# Tuning a minibinder against a DUF86 protein

The target is a DUF86 domain-containing protein from Bacteroidales.

Target sequence: MRQVNPEKESIYYIQQWSKEINCADDFLASMDKVMVFNACVMRLQVIGEQVGKLLSLQPSPLSEYKEIPWLAIYDMRNLISHEYSNVDEQIVFTTIKNDLIELDKVITVLLNKYL

Starting binder sequence: RAIFLFFGLQGLFSYLFKDEELKAAFKEASKKFKEYLKNGDFESFEEALKEFLKKYRDEFGDDEDIDAFLR

This is the structural model for those sequences.
Amino acid sequence: MRQVNPEKESIYYIQQWSKEINCADDFLASMDKVMVFNACVMRLQVIGEQVGKLLSLQPSPLSEYKEIPWLAIYDMRNLISHEYSNVDEQIVFTTIKNDLIELDKVITVLLNKYL
Amino acid sequence: RAIFLFFGLQGLFSYLFKDEELKAAFKEASKKFKEYLKNGDFESFEEALKEFLKKYRDEFGDDEDIDAFLR
């Protein structure tokens, strides 16, 4: 029986690594947890890139999901790419714990359907 | 979701906006936003973000995310 290597699914690794992250300050508590923070931010950057690709489609399928702030998610990617030192650990923590999984599911469905 | 809008606004103010008064106002408001988030008070966070965006709406251009959030 063959199984897809889970190391290739960064959302899965974020879930596993963040189990020991219970507040934003935990990201700063050790080198291992700083690396978790960096991995979370990198995944958010990838998500923003995928949103950029979906926004460029004509017609864009994102117009059907008006309650999701797609432009803001793309702006998040720009912050990460150009101003990484300004990325706030409280915002990353809140995003990872509350919003990332559902957003990633929506984006994955859209990418599979239209790209 | 309010958290992604906050995240995106940080990008806008760090990268694109040159109005120092507006940037300072956002920086000050962000202290409260982060305090509410740290305390798990998401309702207060959303209301505070809405209040900020309503007060300064004319300082932004057309923005579907802001308009949808304030609707």
């Amino acid at each position: 029986m063959r199984q897809v290597n889970p190391e290739k699914e960064s959302i899965y690794y974020i879930q596993q690594w963040s189990k020991e992250i219970n507040c934003a300050d935990d990201f700063l508590a050790s080198m291992d947890k700083v690396m978790v923070f960096n991995a979370c931010v990198m995944r958010l950057q990838v998500i923003g890139e995928q949103v950029g690709k979906l926004l460029s489609l004509q017609p864009s399928p994102l117009s059907e999901y008006k309650e999701i702030p797609w432009l803001a998610i793309y702006d998040m990617r720009n912050l990460i790419s150009h101003e990484y030192s300004n990325v706030d650990e409280q915002i990353v923590f809140t995003t990872i714990k509350n919003d990332l999984i559902e957003l990633d599911k929506v984006i994955t469905v859209l990418l599979n359907k239209y790209l | 979701r309010a958290i992604f809008l906050f995240f995106g606004l940080q990008g806008l103010f760090s990268y694109l906006f040159k109005d120092e008064e507006l940037k300072a106002a956002f920086k000050e408001a962000s202290k409260k936003f982060k305090e509410y988030l740290k305390n798990g008070d998401f309702e207060s966070f959303e209301e505070a973000l809405k209040e900020f965006l309503k007060k300064y709406r004319d300082e932004f251009g057309d923005d579907e995310d802001i308009d949808a959030f304030l609707r």

All structures and binding effects here are model predictions, and experiments might show something different.

## Helix 1 and the N-terminus

What does F7Y do in the binder's first helix?

Prediction: Computed binding drops sharply. F7 sits against the target's hydrophobic M76, L79, V87 and I91, and with tyrosine the binder cannot be placed reliably. The added hydroxyl is probably costly to bury there. The starting design remains the incumbent, the best so far.

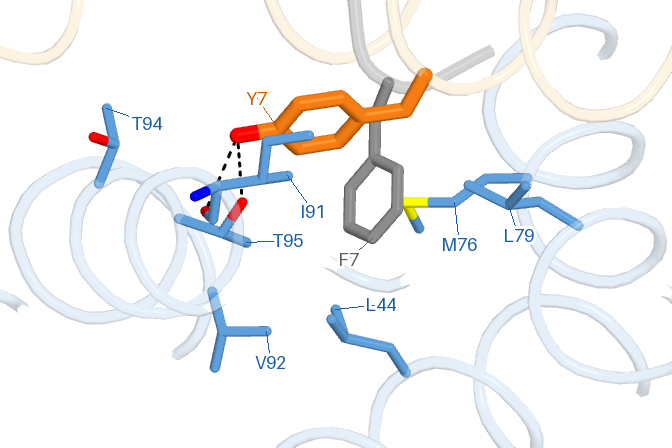
F7Y near target M76, L79 and I91, with the old side chain gray, the new one orange and target residues blue. Each close-up shows one of several predicted models, with close polar atoms joined by dashes; the discussion ignores those that don't recur across predictions.

How about R1P, at the binder's N-terminus?

Prediction: It is strongly favored by the calculation and becomes the incumbent. Arginine's salt bridge to target D99 disappears, but proline still touches D99 and adds target I68 and P69. The backbones of binder I3 and F4 now hydrogen-bond to D99, and I3 trades target I91 for N98. The acid may be capping the start of helix 1, apparently outweighing lost contacts with target D75 and Q90.

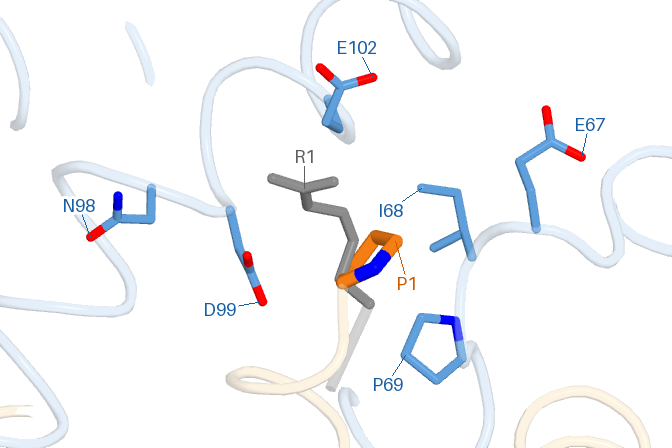
R1P beside target I68, P69 and D99.

What happens with G8D/Q10R/G11W, midway along helix 1?

Prediction: The mutant is predicted to be severely deleterious. Binder G8 and G11 skim the target helix around D75, while Q10 rests on target I91. No dependable complex emerges after the change. Crowding, or repulsion between the new aspartate and D75, could be responsible, but the substitutions cannot be separated.

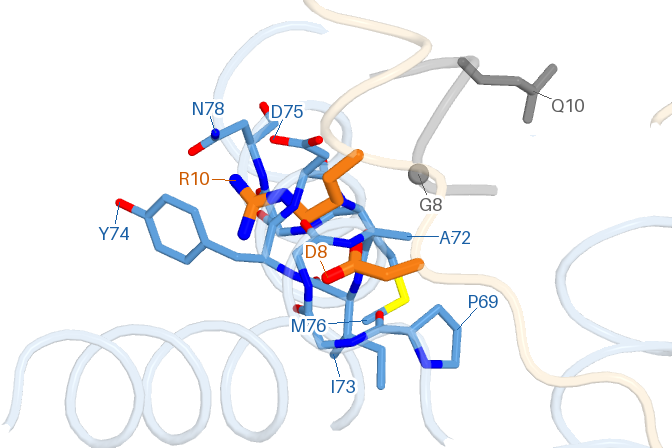
Q10R and G8D laid onto the incumbent's pose, with target A72, D75 and M76.

And Y15Q, farther along that helix?

Prediction: The effect is neutral, and the incumbent stays. Tyrosine lies against target H82, whereas glutamine only grazes H82 and N78. Binder K34 also loses touch with target I91. The aromatic contact seems to contribute little.

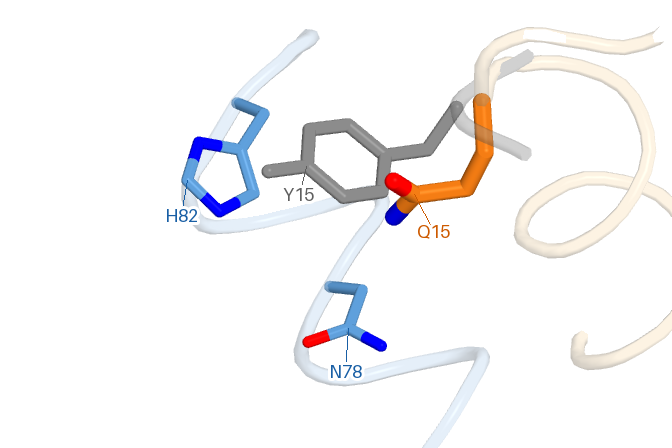
Y15Q beside target N78 and H82.

## Helices 1 and 2 around target I91

How does L5W/F6P/K34R fare?

Prediction: Computed binding falls steeply. In the incumbent, L5 touches target P69, F6 and K34 meet target I91, and K34 forms a salt bridge with target D88. The mutant has no trustworthy pose. Proline inside helix 1 is a natural suspect, since it removes a backbone hydrogen-bond donor, though either companion could contribute.

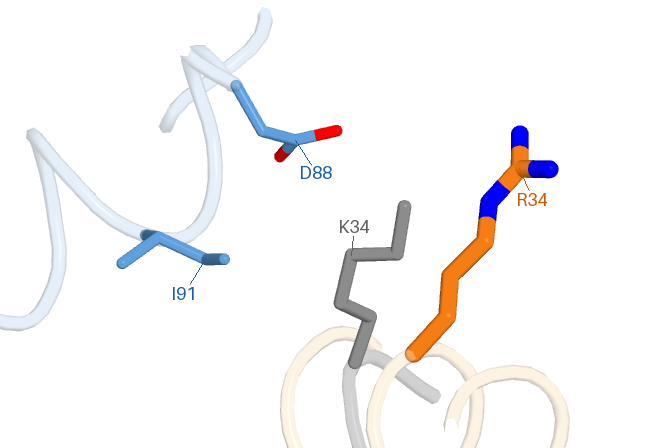
K34R laid onto the incumbent's pose, with target D88 and I91.

## The flanks at helices 3 and 4

What does A68S do in helix 4?

Prediction: Computed binding is essentially unchanged. Alanine hardly reaches target K66, while serine hydrogen-bonds to its backbone. That bond may merely replace one to water, and the serine is not kept.

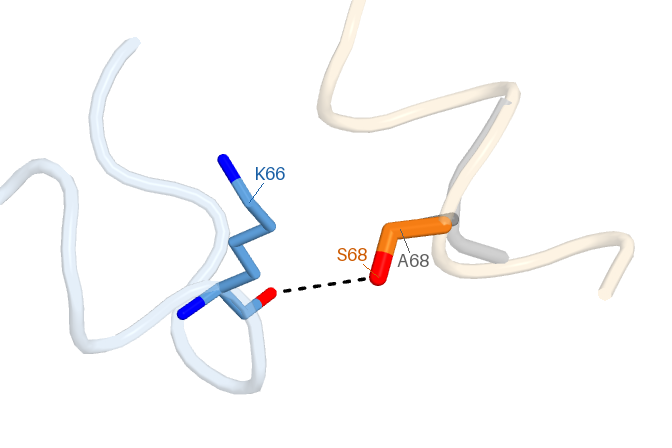
A68S next to target K66.

What about A2P/E64P/A68M, spanning helices 1 and 4?

Prediction: The combination is predicted to boost binding and becomes the incumbent, with R1P retained. Binder P64 settles against target L71, and M68 against target K66, where the old residues made only glancing contact. Position 2 still just brushes target D99. Better nonpolar packing may help, as may proline's rigidity near the start of a helix, but no single substitution can take the credit.

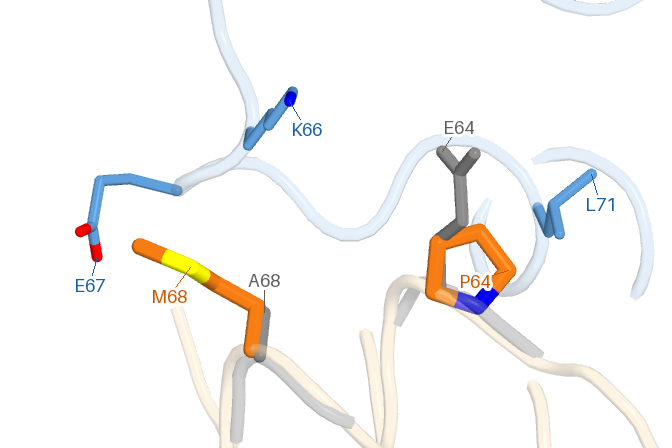
A68M and E64P with target K66, E67 and L71.

Does G11A/F42M/S44G, in helices 1 and 3, change anything?

Prediction: It comes out neutral and is not carried forward. Binder A11 fits more closely against target D75 and L79, while M42 keeps target N98 but gives up T94. Position 44 makes no lasting contact either way. Elsewhere, binder L37 gains target Q90, and D65 loses a hydrogen bond to target W70. These changes may cancel, or each may matter little.

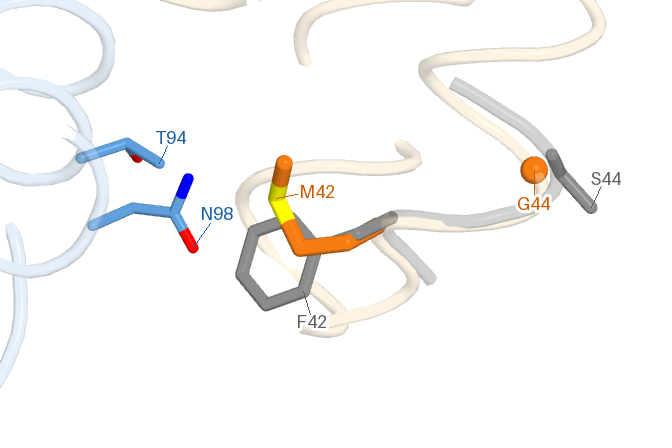
F42M and S44G with target T94 and N98.

## The binding face of helix 1

What follows from F4P, early in helix 1?

Prediction: It is heavily disfavored by the calculation. F4 nestles among target I73, M76, T95, D99, L100 and L103, and its backbone hydrogen-bonds to D99. Proline offers neither the large ring nor the backbone NH, which likely explains why no convincing complex forms.

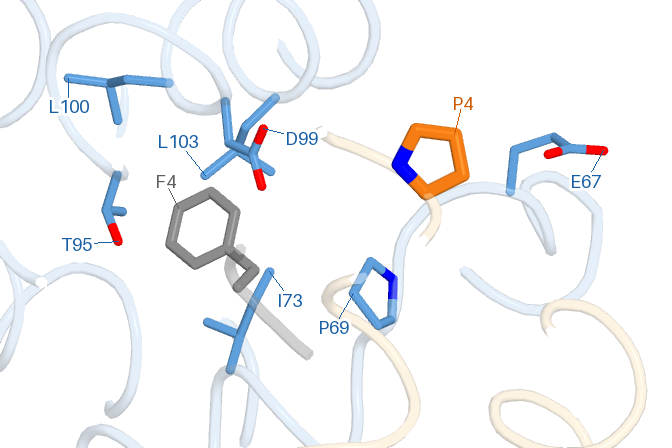
F4P laid onto the incumbent's pose, with target I73, D99, L100 and L103.

And L5V, one position along?

Prediction: Computed binding goes down. Both side chains touch target P69, and the only contact lost is between binder K34 and target I91. That loss also occurs in the neutral Y15Q, so the contacts explain little. Valine's weaker preference for helices is one possibility.

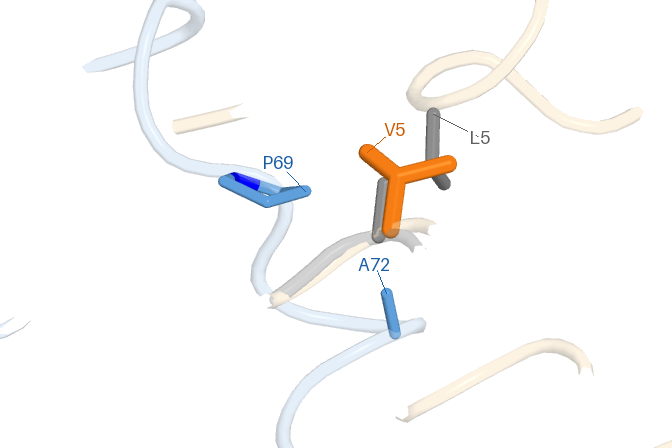
L5V near target P69 and A72.

What is the effect of F7L/S14N/M68Q?

Prediction: It is expected to diminish binding greatly. Binder L7 keeps target M76 and I91 but loses L79, V87, V92 and T95, and binder Q10 comes away from I91. Binder N14 moves closer to target E83, and Q68 still meets target K66. An underfilled hydrophobic patch is the likeliest cause, although F7L is not tested alone.

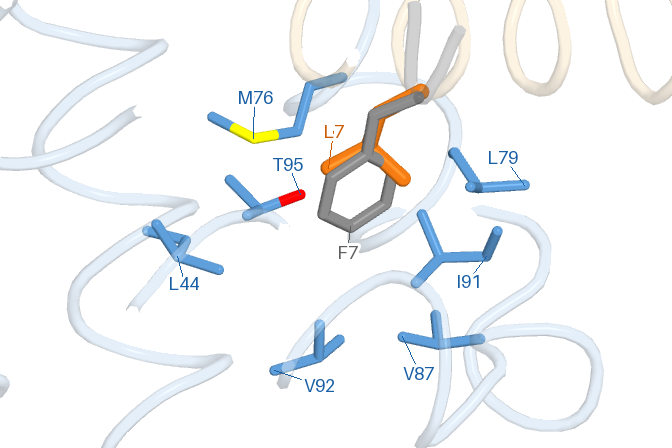
F7L among target M76, L79, V87, I91, V92 and T95.

How does helix 1 respond to P2S/Q10L/Y15R?

Prediction: The calculation strongly disfavors it. Binder L10 adds target M76 and T95 to its I91 contact, S2 makes only faint contacts, and R15 leaves target H82. The binder also shifts, and its P1 loses target I68, P69 and D99. Extra packing mid-helix apparently cannot make up for a displaced N-terminus.

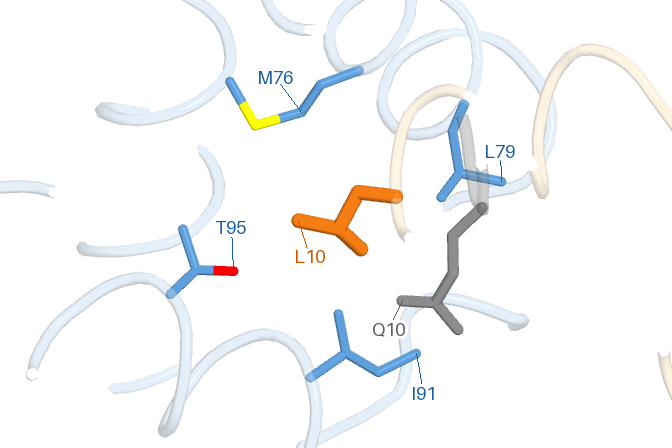
Q10L with target M76, I91 and T95, the incumbent laid onto the new pose.

## The chain ends around target P69

What does Q10F/P64V/D65R do across helices 1 and 4?

Prediction: Computed binding goes down by a wide margin. Binder D65 lies against target P69 and L71 and hydrogen-bonds to the backbone of W70, L71 and A72, at the start of a target helix. Arginine only skirts this spot. Binder V64 loses L71 too, while F10 adds target L79. A carboxylate suits the exposed NH groups of a helix's first turn, so losing that cap is a plausible cause, though not an isolated one.

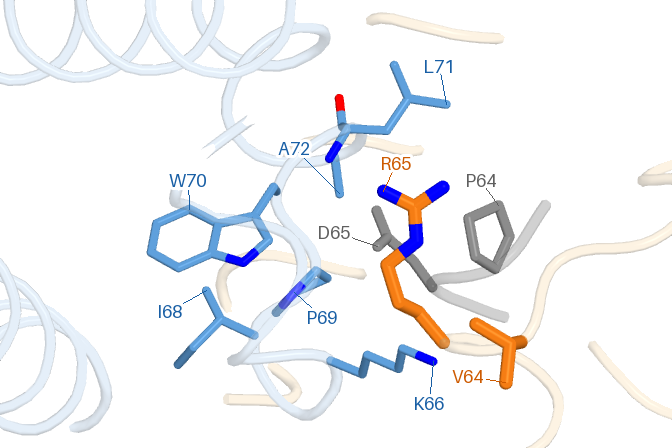
D65R and P64V with target P69, W70, L71 and A72.

What about P1M, back at the N-terminus?

Prediction: It is predicted to be deleterious. Methionine keeps target I68, P69 and D99 and even adds E102 and L103, but binder D65 loses its bond to target W70. The neutral G11A/F42M/S44G loses that bond too, so the contacts give no clear answer. Proline's rigidity may matter more than reach.

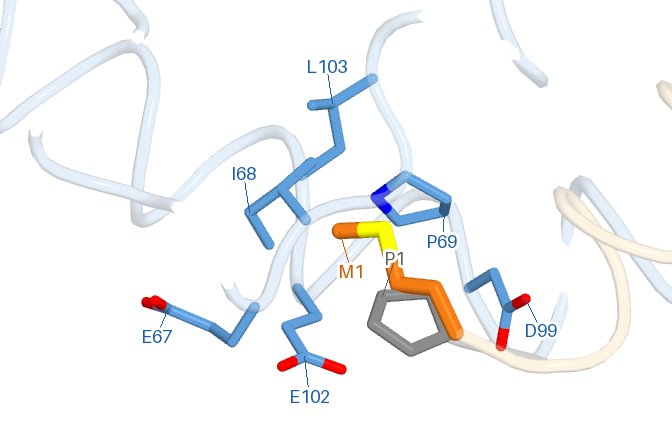
P1M with target I68, P69, D99, E102 and L103.

And the combination P1M/F7L/M68N?

Prediction: A large loss of binding is computed. Binder M1 again reaches farther, L7 loses target L79, V87 and V92, and N68 swaps packing against target K66 for a hydrogen bond to the E67 backbone. Binder Q10 lets go of target I91, and D65 of target W70. The drop exceeds that for P1M alone, consistent with a need for F7's ring, though N68 may share the blame.

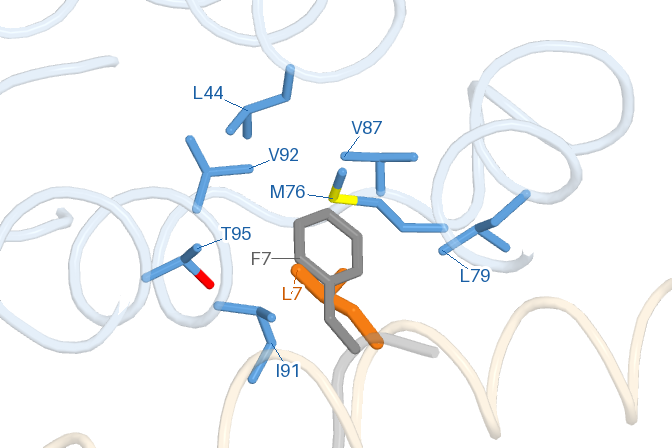
F7L with target M76, L79, V87, I91 and T95.

## Helix 1 opposite target M76

What does G8V do on its own?

Prediction: It is expected to weaken binding drastically. Glycine sits lightly against target A72, D75 and M76, and with valine the binder's placement becomes uncertain. The helices probably pass too close for a branched side chain, which would also fit the earlier mutant containing G8D.

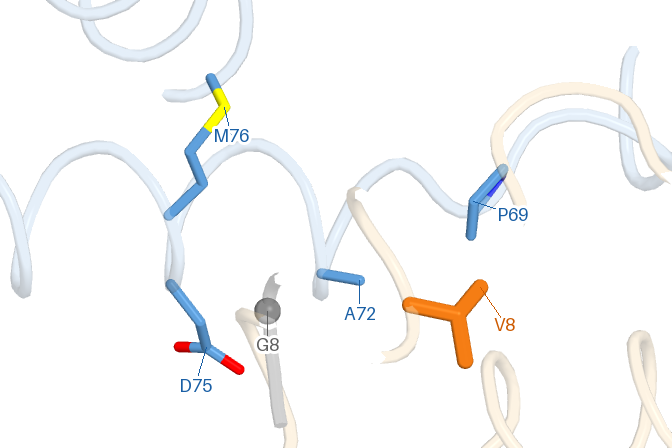
G8V laid onto the incumbent's pose, with target A72, D75 and M76.

How does F4D fare, one helical turn earlier?

Prediction: Computed binding plummets. Aspartate replaces the ring that sits among target I73, M76, L100 and L103, and no reliable pose is found. A negative charge in this oily pocket, beside target D99, is probably very costly. Together with F4P, this suggests that the site needs hydrophobic bulk.

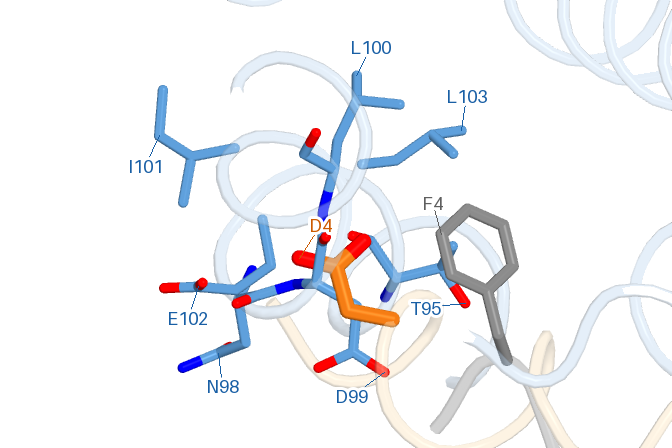
F4D laid onto the incumbent's pose, with target D99, L100 and L103.

## The whole interface

The best design overall carries R1P/A2P/E64P/A68M. The calculation favors it strongly over the start, and its interface is predicted with confidence.

Final binder sequence: PPIFLFFGLQGLFSYLFKDEELKAAFKEASKKFKEYLKNGDFESFEEALKEFLKKYRDEFGDDPDIDMFLR

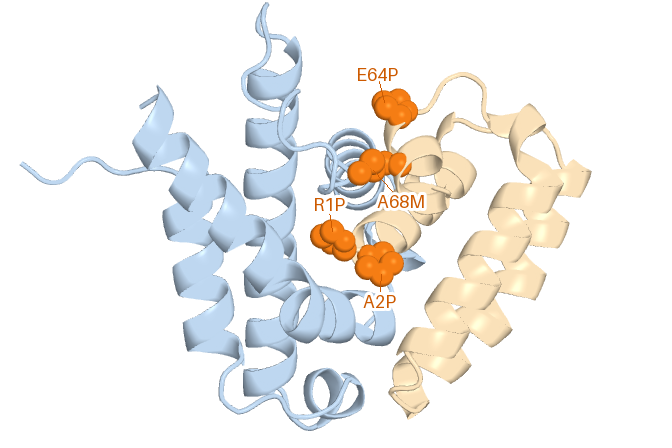
The final complex, with the target pale blue, the binder pale orange and side chains that differ from the start as orange spheres.

The predictions favor a binder helix with phenylalanines at positions 4 and 7. F4 fills the target pocket around I73, L100 and L103, while F7 covers the patch around M76, L79 and V92. Position 8 does best as glycine. Proline is preferred at position 1, where it meets target I68 and P69 while the nearby binder backbone bonds to target D99.

On helix 4, the predictions favor keeping aspartate at 65 to cap the target helix beginning at W70. Proline at 64 and methionine at 68 pack alongside it, and are supported as a set with P2. Binder F6, Q10 and K34 gather around target I91, with K34 also pairing with target D88, though their individual worth is untested. Binder positions 11, 15, 42 and 44 accept some modest changes.

The calculations argue against charge or proline at 4, a hydroxyl or probably a smaller side chain at 7, bulk at 8, and valine at 5. Additional contacts alone do not reliably raise predicted binding, especially when the aromatic anchors or the likely helix caps are disturbed.